User: How can a binder cover an exposed patch of aromatic, methionine and proline side chains while also satisfying the charges and backbone groups around it? That is the problem at this site on the molybdopterin synthase sulfur carrier subunit from Mortierellaceae.

Target: MTQHFKVLYFASAKDASKTDGDKFEWSDNINAEALTKLLLERHPDLAPILKISMFAVNMEYMDQDNSWTVQPGDEVAIIPPVSGG

Starting minibinder: SLSPAELRLRERRYYLGRLMRIAKRAVKKLRKKGASEAEIRALMKKFFKFYASGGPDMTEEEFFDFLLSP

Advisor: The binder meets the site with two helices. All structures and outcomes here are computed predictions, untested by experiment. Each design is built from and compared with the baseline, the best design so far.

User: How would K46Y-type bulk affect the interaction, specifically K46→Y + G54→M?

Advisor: It is predicted to weaken it greatly. On helix 2, binder K46 lies against target M54 and hydrogen-bonds to target Y61, while binder G54 shares a backbone hydrogen bond with target V82. The larger side chains may not fit, but no reliable pose emerges to show why.

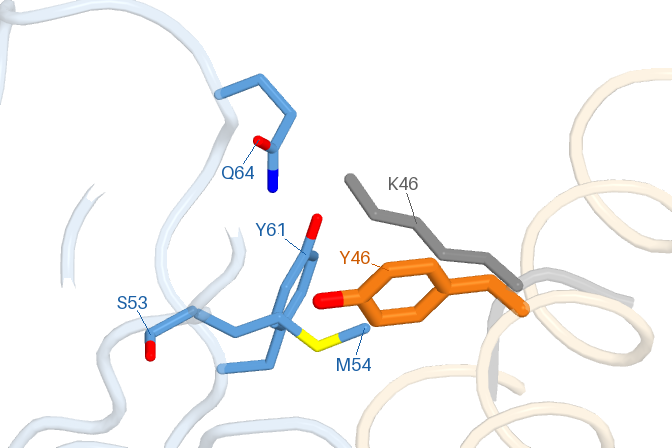
K46→Y overlaid on the earlier pose near target S53, M54, Y61 and Q64, with the old side chain gray, the new orange and target residues blue. These views use one predicted model apiece and draw its polar contacts as dashes; the description keeps to bonds found in a majority of the models.

User: Which direction does binding move with K46→L + F50→E?

Advisor: Sharply downward, in the prediction. Binder F50 normally covers target M54, I79, P80 and P81. This design has no dependable placement; burying glutamate there is probably costly, though leucine also forfeits the lysine's hydrogen bond.

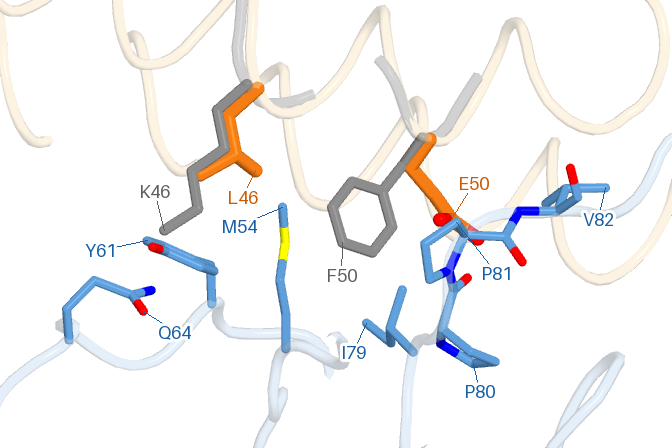
K46→L + F50→E overlaid on the earlier pose near target M54, Y61, I79, P80 and P81.

User: Explain what K46→E does to binding.

Advisor: It impairs predicted binding, and the pose becomes uncertain. Glutamate is shorter than lysine and oppositely charged, so it may be unable to lie along target M54 while reaching target Y61.

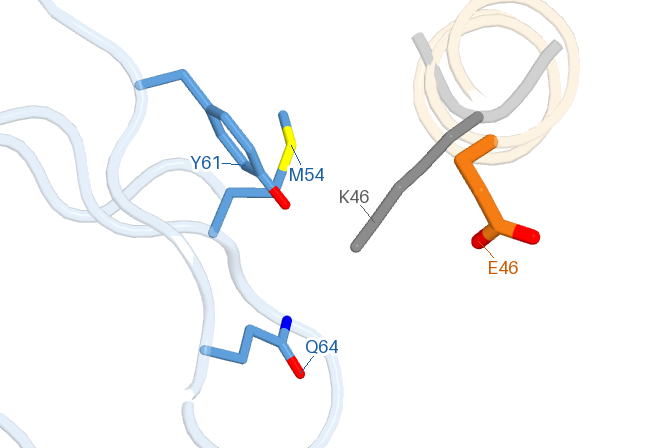
K46→E beside target M54, Y61 and Q64.

User: If we swap in Y15→F + F50→R, does the binder hold on any differently?

Advisor: Yes, it is expected to lose much of its hold. Binder Y15, on helix 1, nestles among target F10, A11, I79 and V82 and hydrogen-bonds to the target's P80 backbone. Phenylalanine lacks the necessary hydroxyl, and arginine brings charge to a nonpolar patch. Either could contribute, and there is no trustworthy pose to inspect.

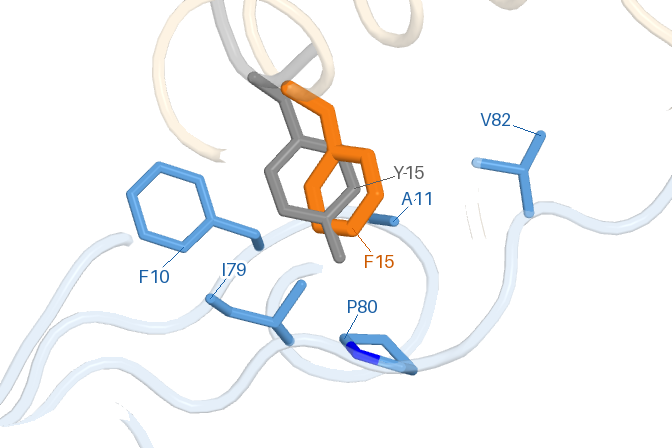
Y15→F beside target F10, A11, I79, P80 and V82.

User: What would you anticipate from Y15→V + R25→L?

Advisor: A decline in predicted binding. Valine lacks tyrosine's reach, and leucine cannot form binder R25's salt bridge from helix 1 to target E60. The new contacts remain unresolved.

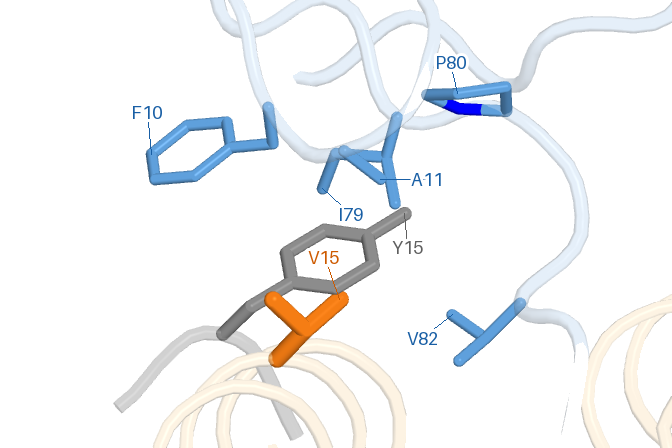
Y15→V beside target F10, A11, I79, P80 and V82.

User: True or false: relative to the baseline, Y15→W + R25→I would favor binding.

Advisor: False; it is predicted to disfavor binding. Binder W15 still meets target F10, I79 and V82, but loses target A11 and the hydrogen bond to P80. Binder I25 only grazes target M59, and the salt bridge is gone. Either change may account for the decline.

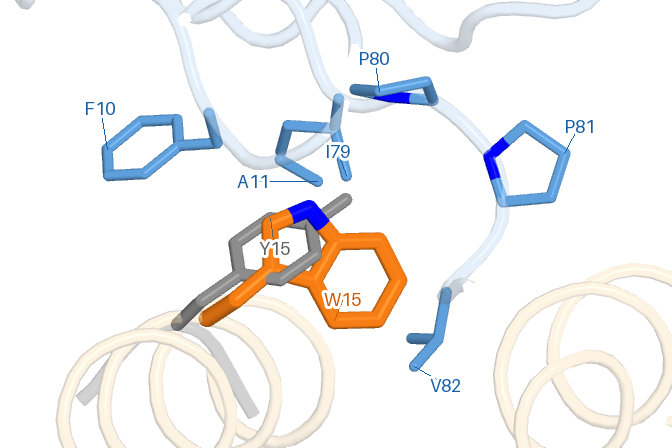
Y15→W beside target F10, A11, I79, P80 and V82.

User: How would A26→I + K29→H change the interaction?

Advisor: It would weaken it considerably, by prediction. On helix 1, binder A26 rests against target Y61, and binder K29 pairs with target E60. Isoleucine may crowd the ring, and mostly neutral histidine is a poor salt-bridge partner, but the design finds no convincing pose.

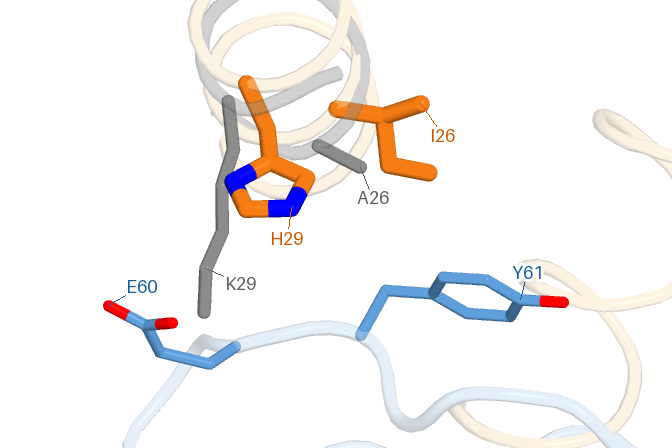
A26→I + K29→H overlaid on the earlier pose near target E60 and Y61.

User: Which way does binding move with E11→A?

Advisor: Nowhere; predicted binding stays about flat. Binder E11, on helix 1, forms a salt bridge with target K14, whereas alanine makes no lasting contact. That bridge apparently adds little, and the change is not kept.

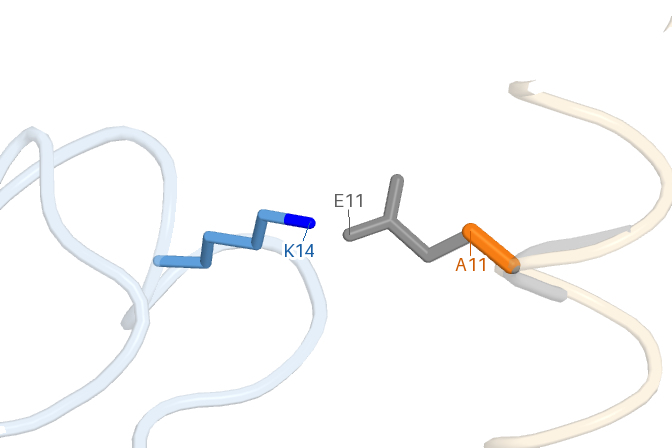
E11→A beside target K14.

User: Explain what K46→W does.

Advisor: It severely impairs modelled binding, leaving no settled pose. A rigid, bulky ring probably cannot reproduce lysine's fit against target M54 and Y61. The starting design remains the baseline.

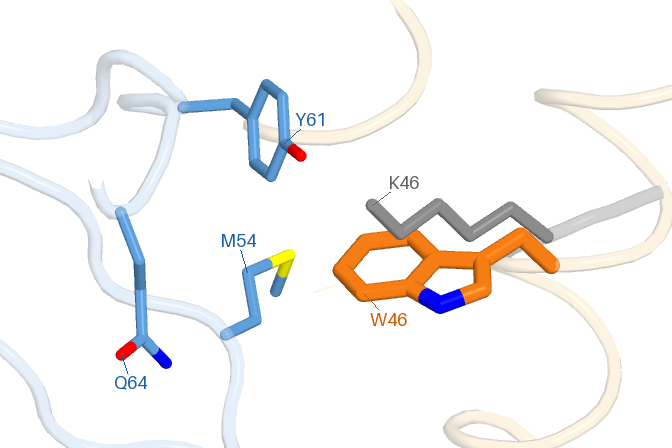
K46→W beside target M54, Y61 and Q64.

User: With G54→A, does the binder hold on any differently?

Advisor: Yes, it is predicted to hold on far better, and this becomes the baseline. Binder A54 packs against target V82, replacing glycine's backbone hydrogen bond. Elsewhere, binder L19 now meets target M54, binder S53 meets target P81, and binder R25 hydrogen-bonds to the target's M59 backbone. Alanine adds a methyl group and favors helices, so it may steady helix 2 and seat the whole binder better.

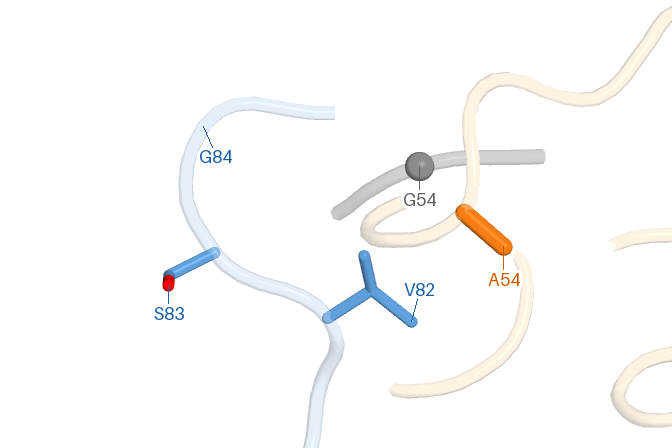
G54→A beside target V82, S83 and G84.

User: What outcome would you anticipate for R18→M + K29→Y?

Advisor: A steep decline in computed binding. Binder R18, on helix 1, lies across target F10 and M59 and pairs with target E75. The changes remove both that charge and the one facing target E60, which may matter, though no reliable pose confirms it.

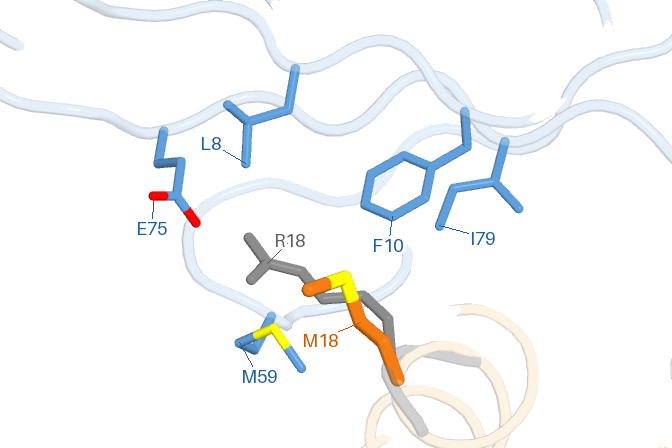
R18→M overlaid on the earlier pose near target L8, F10, M59, E75 and I79.

User: True or false: Y15→V alone would favor binding.

Advisor: False; the prediction strongly disfavors it, and the binder's placement becomes uncertain. This isolates binder position 15: valine presumably leaves a gap between target F10 and V82, and its side chain cannot hydrogen-bond to target P80.

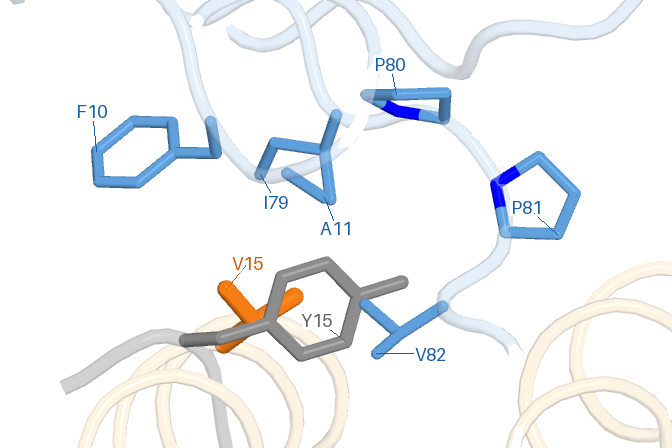
Y15→V among target F10, A11, I79, P80, P81 and V82.

User: How would I22→V + P56→G alter the interaction?

Advisor: It is predicted to strengthen it, and both changes join the baseline. On helix 1, binder V22 keeps isoleucine's contacts with target A56, M59 and Y61. Binder position 56, in a loop, has no steady contact before or after. Binder E11 stops packing against target K14, and binder K29 loses its bridge to target E60, so the contacts do not explain the gain.

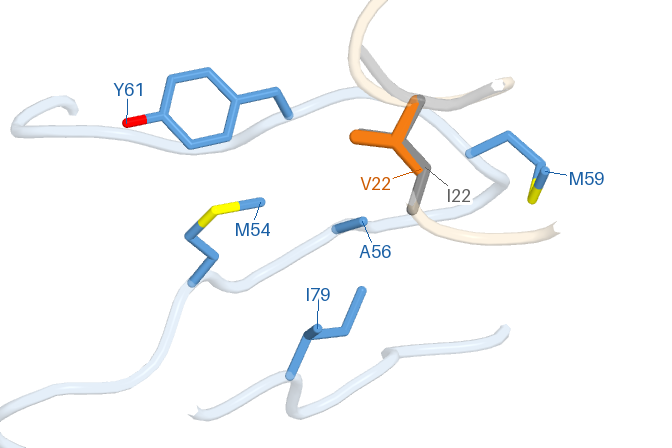
I22→V beside target M54, A56, M59, Y61 and I79.

User: Which direction does binding take with R25→H + F50→Y?

Advisor: Downward, as modelled, so the baseline stands. Binder Y50 retains phenylalanine's packing and adds a hydrogen bond to the target's I52 backbone, while binder K29 regains its bridge. But binder H25 merely rests against target E60, giving up arginine's salt bridge there and its packing and hydrogen bond with target M59. Those losses may outweigh the gains, although tyrosine could carry its own cost.

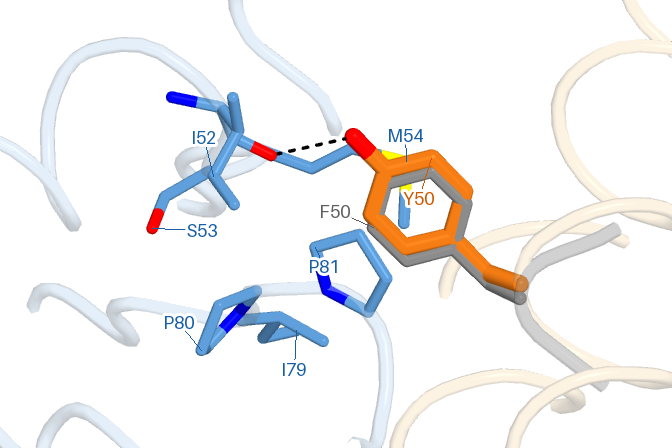
F50→Y beside target I52, M54, I79, P80 and P81.

User: Explain what Y15→D + R21→N does to binding.

Advisor: It greatly impairs predicted binding, with no credible pose. Aspartate puts a short, charged group where the tyrosine ring fills a nonpolar space. Asparagine may also fall short of target M59, which binder R21 touches from helix 1.

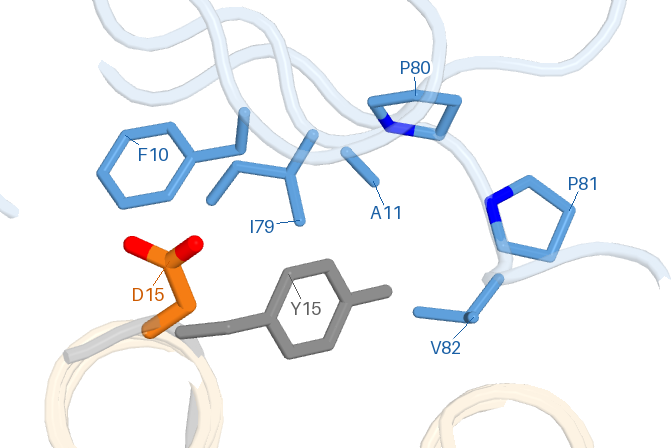
Y15→D overlaid on the earlier pose near target F10, A11, I79, P80 and V82.

User: If we swap in Y14→R + R18→V, is the hold any different?

Advisor: Yes, it is expected to hold on better, and both changes are kept. On helix 1, binder R14 preserves tyrosine's contact with target F10, adding a salt bridge to target D20 and hydrogen bonds to the target's Y9 and D20 backbones. Binder V18 gives up the bridge to target E75 but keeps target F10 and M59 and gains I79. Binder Y15 now also packs against target P80, and binder E11 hydrogen-bonds to the target's A11 backbone, though it nears the like-charged target D20. Either change could drive the improvement.

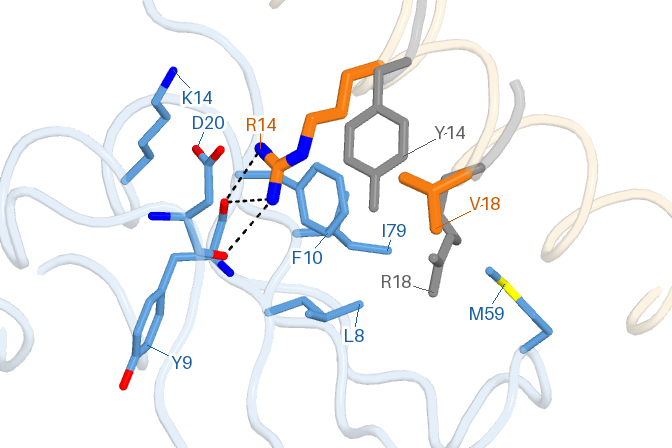
Y14→R + R18→V beside target Y9, F10, D20, M59 and I79.

User: Which design is best overall, and what does this target want?

Advisor: The best carries Y14→R + R18→V + I22→V + G54→A + P56→G. Its interface is confidently modelled, and it is predicted to bind far better than the start.

Final sequence: SLSPAELRLRERRRYLGVLMRVAKRAVKKLRKKGASEAEIRALMKKFFKFYASAGGDMTEEEFFDFLLSP

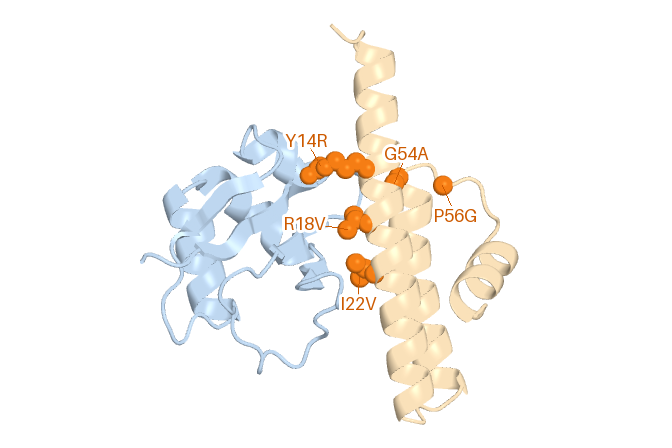
The final complex, with the target pale blue, the binder pale orange and side chains that differ from the start as orange spheres.

The predictions favor a nonpolar center built on binder Y15, whose ring meets target F10 and whose hydroxyl reaches the target's P80 backbone, and binder F50, which covers target M54, I79, P80 and P81. Compact side chains fit around them: alanine at binder 54 against target V82 is the clearest single gain, while valines at binder 18 and 22 are supported only alongside other changes.

At the rim, they favor long, positive side chains: binder R14 toward target D20, binder R25 toward target M59 and E60, and binder K46 along target M54 and Y61. Not every salt bridge appears necessary, as binder positions 11 and 18 suggest.

They disfavor valine at binder 15 and glutamate or tryptophan at 46. With less certainty, because the evidence comes from paired changes, they also argue against charge at binder 15 or 50, bulk at 26 or 54, and replacing R25.